# Reading a minibinder's interface, mutant by mutant

The target is a putative universal stress protein from Cyanophyceae, or possibly one domain of it.

Target sequence: MLVPTDFSDISFTALAPALEFVEDISHLHVIHVLLPLSAVDPGTIWKTVTSESRQNNAQSFLKNKLSELGYVGVQHQVSIGTPSHEIVDYAKEKGIELIVMPTHGHTGVKRVLMGSVAEQVVRLSPCPVLLLR

Starting minibinder: QLRPVRRVPDRLLRRIFRGAPDDPDPRARWIIVLPPDWRLTPEWQRRAEALNARLRREGREFRVGFVTLELLRRLQ

Predicted starting complex, target first:
Amino acid sequence: MLVPTDFSDISFTALAPALEFVEDISHLHVIHVLLPLSAVDPGTIWKTVTSESRQNNAQSFLKNKLSELGYVGVQHQVSIGTPSHEIVDYAKEKGIELIVMPTHGHTGVKRVLMGSVAEQVVRLSPCPVLLLR
Amino acid sequence: QLRPVRRVPDRLLRRIFRGAPDDPDPRARWIIVLPPDWRLTPEWQRRAEALNARLRREGREFRVGFVTLELLRRLQ
């Protein structure tokens, strides 16, 4: 079972519904996808920040956040790329049987940016997608 | 007698995400969307029904629904 997160509090609320479907917390996967540096901000390229350091920092944050929420033993990964593609590729690789996603992002923006990731995942997913409306 | 739909229609996706007036289950807050090539199995149907029964017993104010290939064809 896979829960994508954008590190917002809303995205982490999907973990409780996801746990209602798994027999073992070790079958629960959490993924965060970082955009490539060239896609984030033109100024970021000249900084001392590297893709490896961004990924390591995000991995540490995700691990600590999951521990704080009481989700010890959850498998977690940080990937770099296009969110919908990385989520779908992970689901294929790990044999995920259900993807759990909110229909809205962390900002509660009426719609489009966060909904577009979920919409793309629904179109591409190899397995059922549980949408939280 | 046509083959299954290979992708979820854009109109239905917009309805699911926006909660349009022709939403097949406007009270559902949790919706399971099946891939176009996926068949709804009795196991998945039992899982959704069992979850809804549990949510009702716990006094939860929301329900689980799912979008099936059959429902998609009726809405077109």

Every structure and every change in binding described here is a computational prediction, not a laboratory measurement.

## 1. P35M/W44V

Which direction does binding move with P35M/W44V? Downward, by prediction. The binder trades a rigid loop proline for methionine, and a bulky tryptophan in its second helix for valine. Neither this mutant nor the starting design can be placed reliably on the target, so contacts offer no explanation. The starting design remains the template, our name for the best design so far, on which each mutant is built.

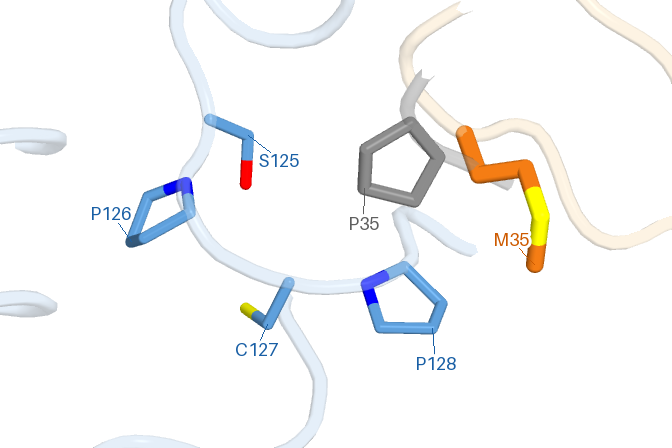
P35M near target Ser125, Pro126, Cys127 and Pro128, with the old side chain gray, the new one orange and target residues blue. Here and below, any dashes link polar atoms that lie close in one sampled model; the text counts only contacts that most of the models share.

## 2. I31L

What would you predict for complex formation with I31L? It is predicted to be essentially unaffected. This mutation in the binder's first strand moves a side-chain branch while preserving size and hydrophobicity. The docking stays uncertain, and we keep Ile31.

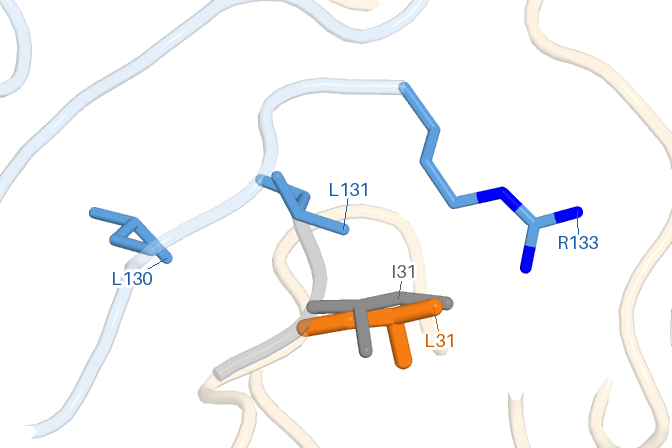
I31L beside target Leu130, Leu131 and Arg133.

## 3. I32L

Would I32L, the same exchange one residue along, be a step backward? No, it is a predicted step forward. The binder now takes up a well-defined position, with its Leu32 against Leu130 on a target strand. Leucine branches farther from the backbone than isoleucine, which may fit this hydrophobic surface better. We carry I32L forward.

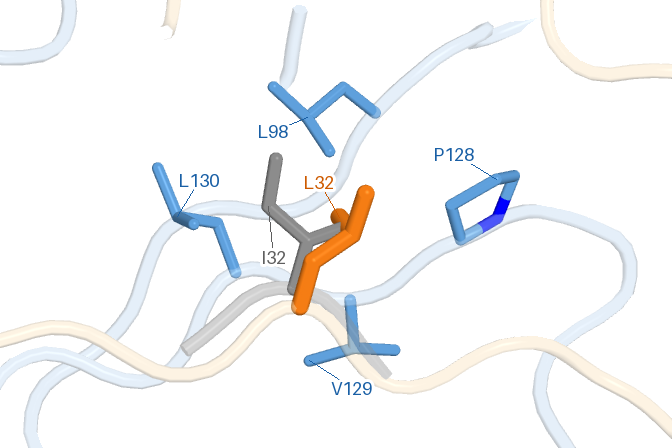
I32L among target Leu98, Pro128, Val129 and Leu130.

## 4. P35L

If you tried P35L, what would you anticipate? A steep decline in predicted binding. In the template, the binder's Pro35 rests against Cys127 and Pro128 in a target loop. With leucine, no dependable arrangement emerges. Both residues are nonpolar, so proline's compact ring and restricted backbone are probably what matter. Pro35 stays.

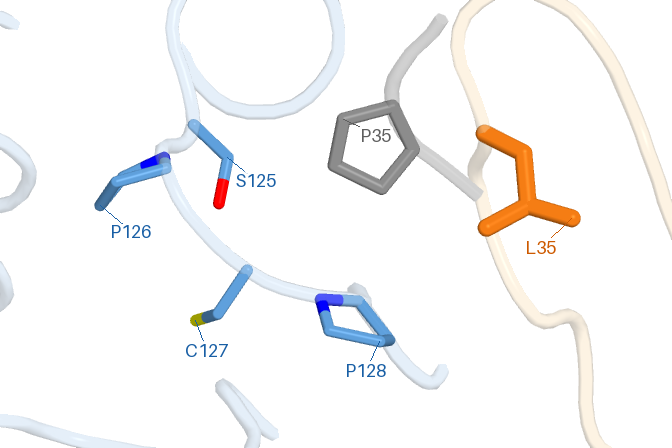
P35L, superposed on the template's pose, by target Ser125, Pro126, Cys127 and Pro128.

## 5. F66H

Does the F66H mutant outperform the template? Yes, by a wide predicted margin. Yet neither phenylalanine nor the more polar histidine keeps a lasting hold on the target from this binder loop. Elsewhere, binder Arg15 loses its salt bridge to target Glu23, binder Phe62 its backbone hydrogen bond to target Arg133, and binder Leu69 its contact with target Val122. The contacts do not explain the gain, but F66H joins the template.

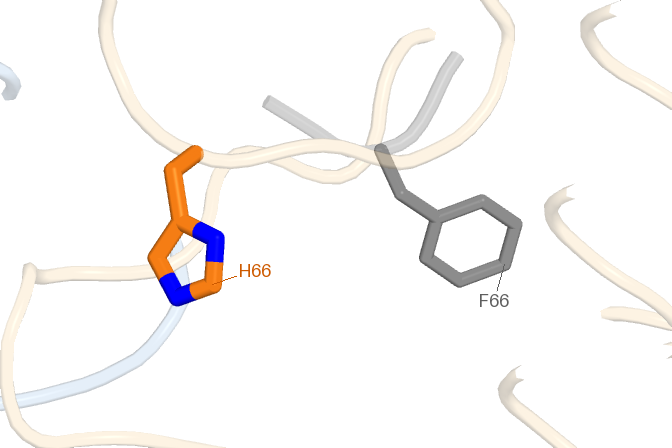
F66H, with the earlier binder superposed on the mutant's pose and no target residue near enough to draw.

## 6. L72F

Does L72F improve binding, or is it a liability? It is a predicted liability. From the binder's third helix, Leu72 lies against Glu119, Val122 and Arg123 on a target helix. Phenylalanine keeps these partners except for Arg123. A flat, rigid ring may follow that surface less well than leucine does, so extra hydrophobic bulk need not mean better packing. We retain Leu72.

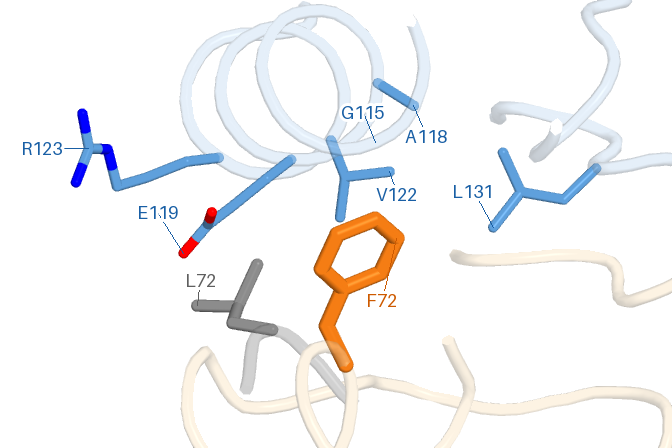
L72F with target Gly115, Ala118, Glu119, Val122, Arg123 and Leu131.

## 7. R29H

Which way does binding move with R29H? The prediction points downward. Arg29, in the binder's first strand, lies alongside target Arg133, their backbones joined by a hydrogen bond. Histidine stays in contact but loses the bond, suggesting that a side chain can influence backbone pairing. The binder's first helix also changes partners: Arg11 loses its salt bridge to target Glu97, while Arg15 gains one to target Glu20. The template stands.

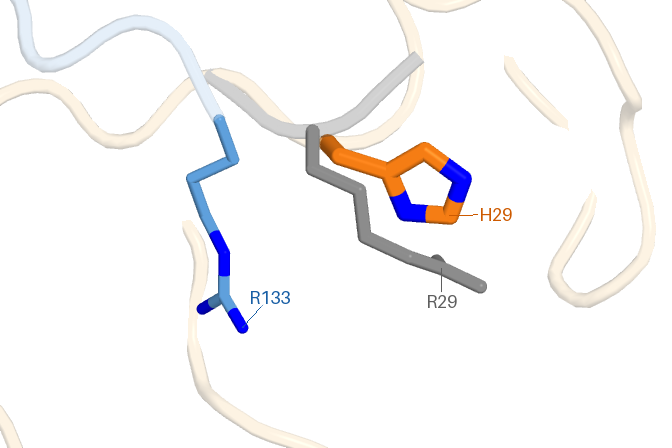
R29H next to target Arg133.

## 8. W38R

Can you predict how W38R affects complex formation? It is computed to be strongly disfavoured. Trp38, in a binder loop, covers target Cys127 and Pro128 and hydrogen-bonds to the backbone of target Pro126. Arginine only grazes Pro126, and the binder shifts, losing first-helix contacts with target Phe21, Glu97 and Leu98. A flexible, charged chain seems a poor substitute for a broad ring on this nonpolar patch. We keep Trp38.

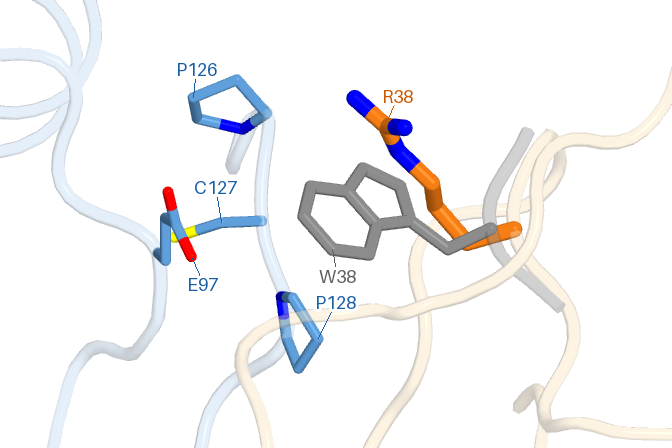
W38R with target Glu97, Pro126, Cys127 and Pro128.

## 9. I16N

Would I16N set this binder back? Yes, predicted binding worsens sharply. Ile16, in the binder's first helix, leans on the ring of target Phe21, whereas the asparagine mutant has no trustworthy placement. The likely reason is that a polar amide gives up water at a cost that an aromatic surface cannot repay. Ile16 remains.

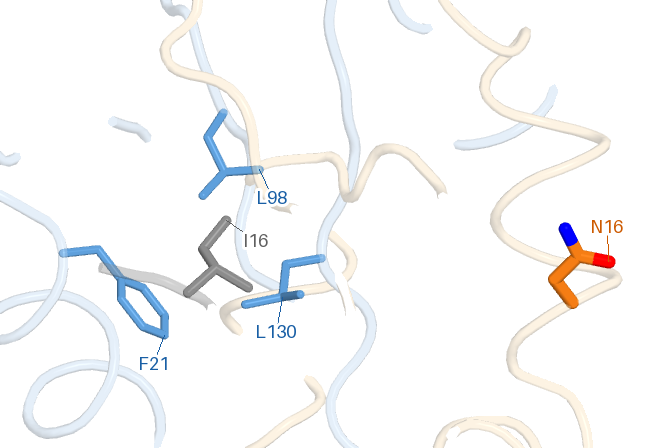
I16N, superposed on the template's pose, near target Phe21, Leu98 and Leu130.

## 10. V8E

What would you expect if you tried V8E? A large decline in modelled binding. Val8, in a binder loop, merely brushes target Pro128, yet with glutamate the whole docking becomes uncertain. So light a contact hardly accounts for the loss; perhaps a charge is unwelcome beside this nonpolar surface. The template is unchanged.

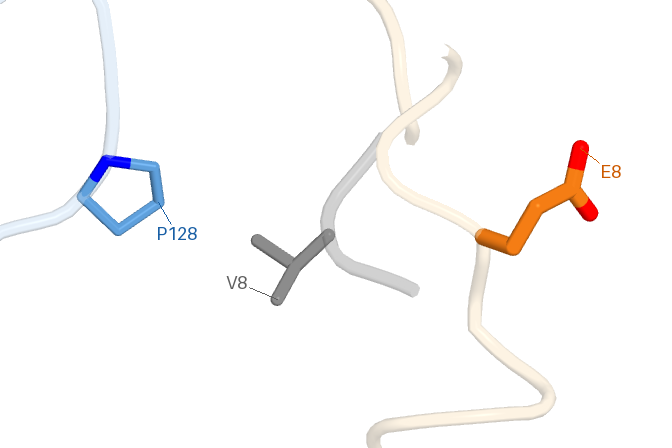
V8E, superposed on the template's pose, beside target Pro128.

## 11. L12P/R74A

Does L12P/R74A outperform the template? No, it is predicted to underperform badly. Binder Leu12 meets target Leu98, a contact proline fails to maintain, while position 74 in the third helix has no consistent partner before or after. The binder shifts, and its Arg11 parts from target Glu97. Proline lacks the amide hydrogen a helix relies on, making L12P the likelier cause, though the pair cannot establish that. Neither mutation is kept.

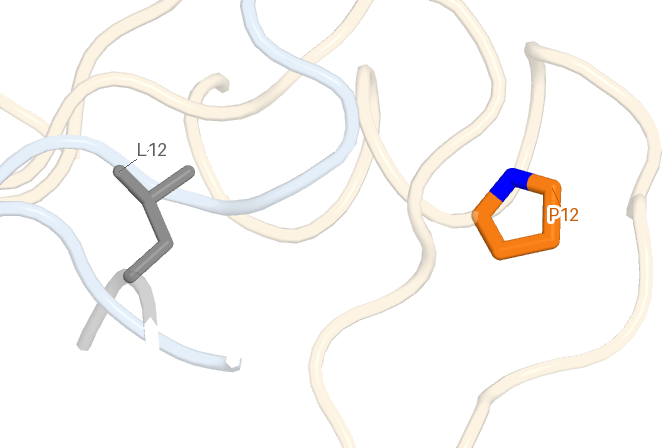
L12P, with the earlier binder superposed on the mutant's pose and no target residue within drawing range.

## 12. P36E/R63S

Is P36E/R63S a help or a liability? A liability, according to the prediction. Neither binder position, 36 in a loop or 63 in the second strand, engages the target consistently in either version. Despite new contacts elsewhere, binder Arg29 loses its backbone hydrogen bond to target Arg133. The effect may be indirect, through the binder's shape, and we discard both mutations.

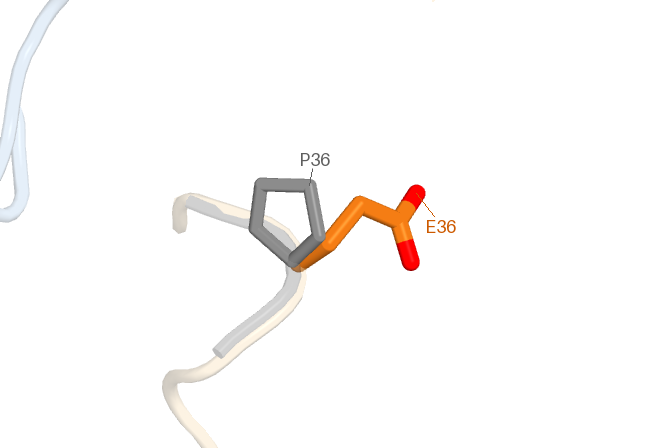
P36E, with no target residue close enough to show.

## 13. I16E/L72I

Where does binding go with I16E/L72I? Far downward, in the prediction. In the template, binder Ile16 touches target Phe21, and binder Leu72 touches target Glu119, Val122 and Arg123. The mutant cannot be docked with any certainty. Glutamate at 16 recalls the polar asparagine tried there, but isoleucine, less suited to helices than leucine, could also contribute. We adopt neither.

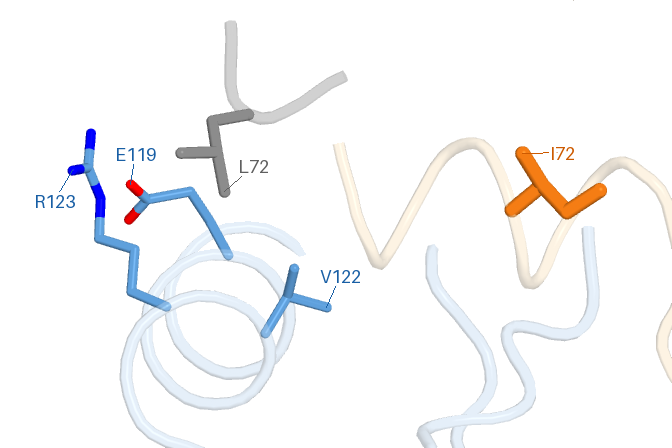
L72I, superposed on the template's pose, by target Glu119, Val122 and Arg123.

## 14. V33I/W38F

What do you predict for complex formation with V33I/W38F? It is expected to be strongly disfavoured. In the binder's first strand, Ile33 preserves valine's backbone hydrogen bond to target Val129 and contact with target Leu131, and also reaches target Val122. Binder Phe38 retains target Pro128 but loses Cys127 and, lacking a ring NH, the bond to Pro126. The binder shifts and its first helix changes partners. Even conservative mutations can evidently disturb the fit, though we cannot separate these two. Both are dropped.

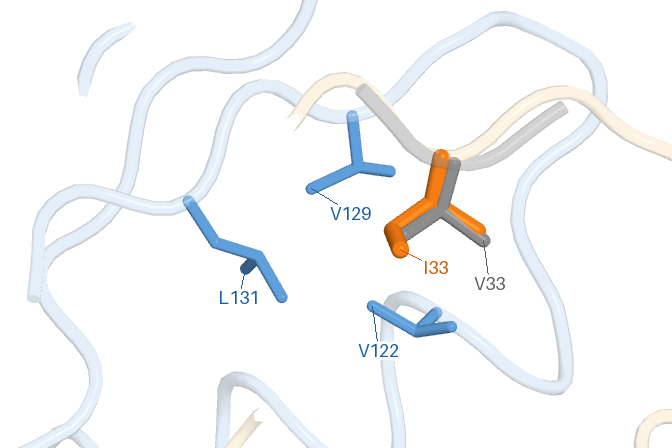
V33I with target Val122, Val129 and Leu131.

## 15. R11M/R15V

Does R11M/R15V bind better than the template? No, it is predicted to fall far short. Both mutations remove positive charge from the binder's first helix. Val15 still meets target Phe21, as arginine does, but Met11 cannot replace the salt bridge to target Glu97. That lost pairing is a plausible cause, as is valine's weaker preference for helices. Both arginines stay.

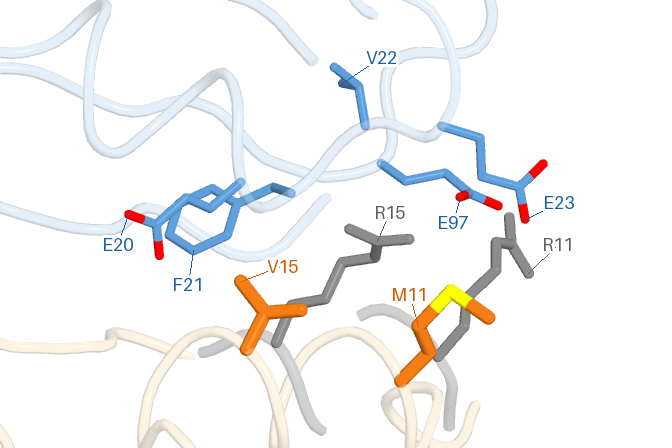
R11M and R15V with target Glu20, Phe21, Val22, Glu23 and Glu97.

## 16. V8M/E58Q

Does V8M/E58Q improve binding or hinder it? It greatly improves predicted binding. Where binder Val8 only skims target Pro128, the longer, still nonpolar methionine settles against it. Position 58, in the binder's second helix, has no regular target partner as either residue. Meanwhile, binder Trp38 loses its hydrogen bond to target Pro126, and binder Arg29 approaches the like charge of target Arg133. Better packing at position 8 may outweigh these costs, but E58Q could share the credit. Both mutations enter the template.

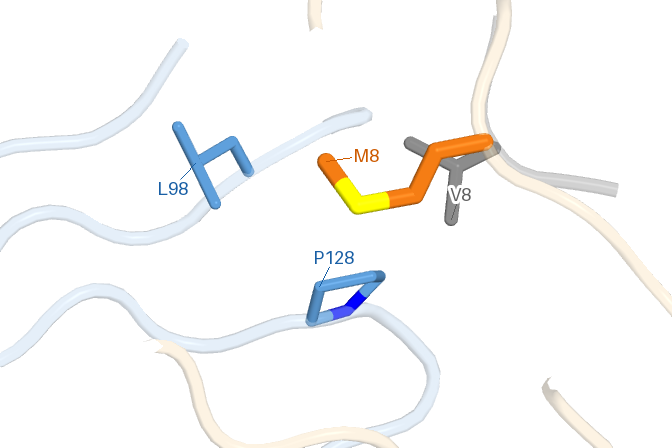
V8M beside target Leu98 and Pro128.

## 17. R6Y/L72Y

Would R6Y/L72Y be a step backward? Yes, modelled binding becomes much worse. The binder's loop residue Arg6 has a glancing contact with target Pro126, and its Leu72 rests on target Glu119. Neither tyrosine finds a stable partner, the binder shifts, and its Leu75 leaves target Leu131. Together with L72F, this suggests that rings fit position 72 poorly, although R6Y is never tested alone. We keep the template.

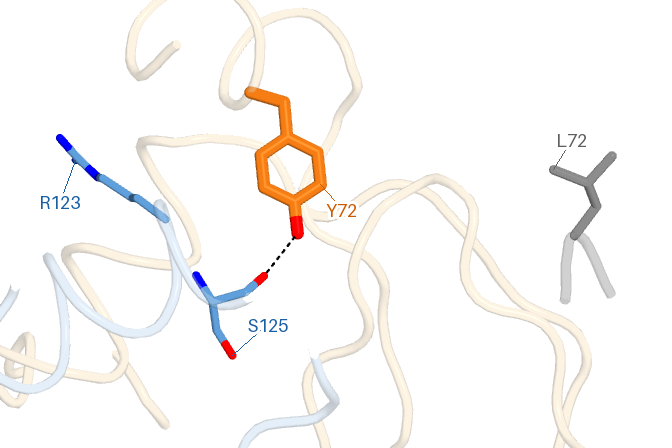
L72Y near target Arg123 and Ser125, with the earlier binder superposed on the mutant's pose.

## 18. W30R

Is W30R an improvement or a liability? It is predicted to be a serious liability. From the binder's first strand, Trp30 spans Pro17 and Phe21 on a target helix and Leu130 and Leu132 on a target strand. Of these, arginine reaches only Leu132. This hydrophobic patch appears to call for a broad ring, which a slender, charged side chain cannot imitate. Trp30 is retained.

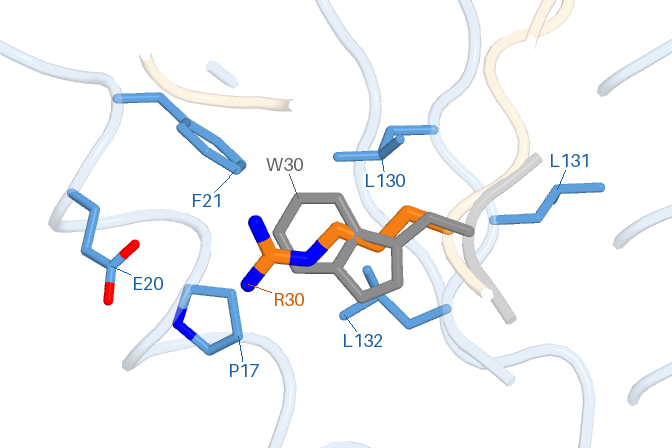
W30R among target Pro17, Glu20, Phe21, Leu130, Leu131 and Leu132.

## 19. L75H

In which direction does L75H take binding? Steeply downward, by prediction. Leu75, in the binder's third helix, sits against target Leu131, while histidine makes no sustained contact. Binder Val33 and Val67 also lose touch with target Val122, so the more polar ring may loosen a whole hydrophobic cluster. Binder Trp38 regains its hydrogen bond to target Pro126, apparently without compensating. Leu75 stays.

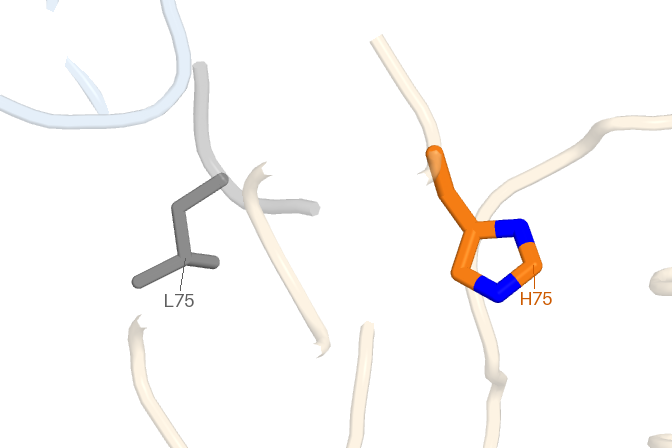
L75H, with the earlier binder superposed on the mutant's pose and no target residue near enough to appear.

## What does this target want from a binder?

The best design overall carries V8M/I32L/E58Q/F66H. It is predicted to bind far better than the starting design, with a confidently modelled interface.

Final sequence: QLRPVRRMPDRLLRRIFRGAPDDPDPRARWILVLPPDWRLTPEWQRRAEALNARLRRQGREFRVGHVTLELLRRLQ

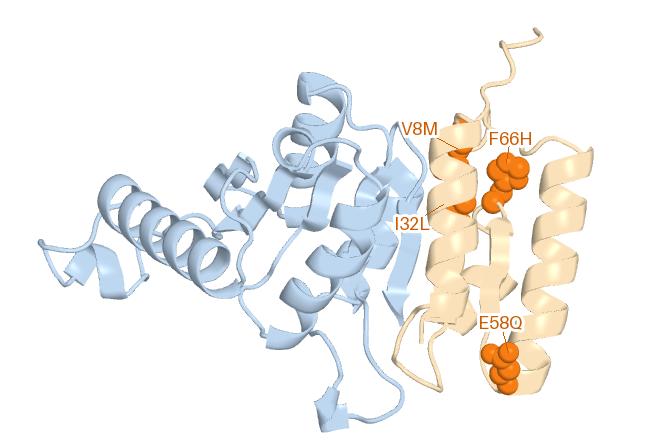
The whole final complex, with the target pale blue, the binder pale orange and side chains that differ from the start as orange spheres.

The predictions favour a binder strand that pairs with the target's own, joining the backbones of binder Arg29, Ile31 and Val33 to target Arg133, Leu131 and Val129, respectively. On that strand they prefer a broad aromatic at 30, for the patch around target Phe21, and leucine at 32, against target Leu130.

Around it, they favour well-fitted nonpolar side chains. Binder Leu12 and Ile16 cover target Leu98 and Phe21, with binder Arg11 supplying a positive charge for target Glu97. Binder Met8, Pro35 and Trp38 gather around target Pro128, where tryptophan's packing seems to count for more than its hydrogen bond. Leucines at binder positions 72 and 75 suit target Glu119 and Leu131. Histidine is preferred to phenylalanine at binder position 66, for reasons the contacts leave open.

What should we avoid? The predictions argue against polar or charged replacements at the hydrophobic contacts and against leucine in place of binder Pro35. Aromatic rings at binder position 72 also look unfavourable, as does, less certainly, proline within the first helix.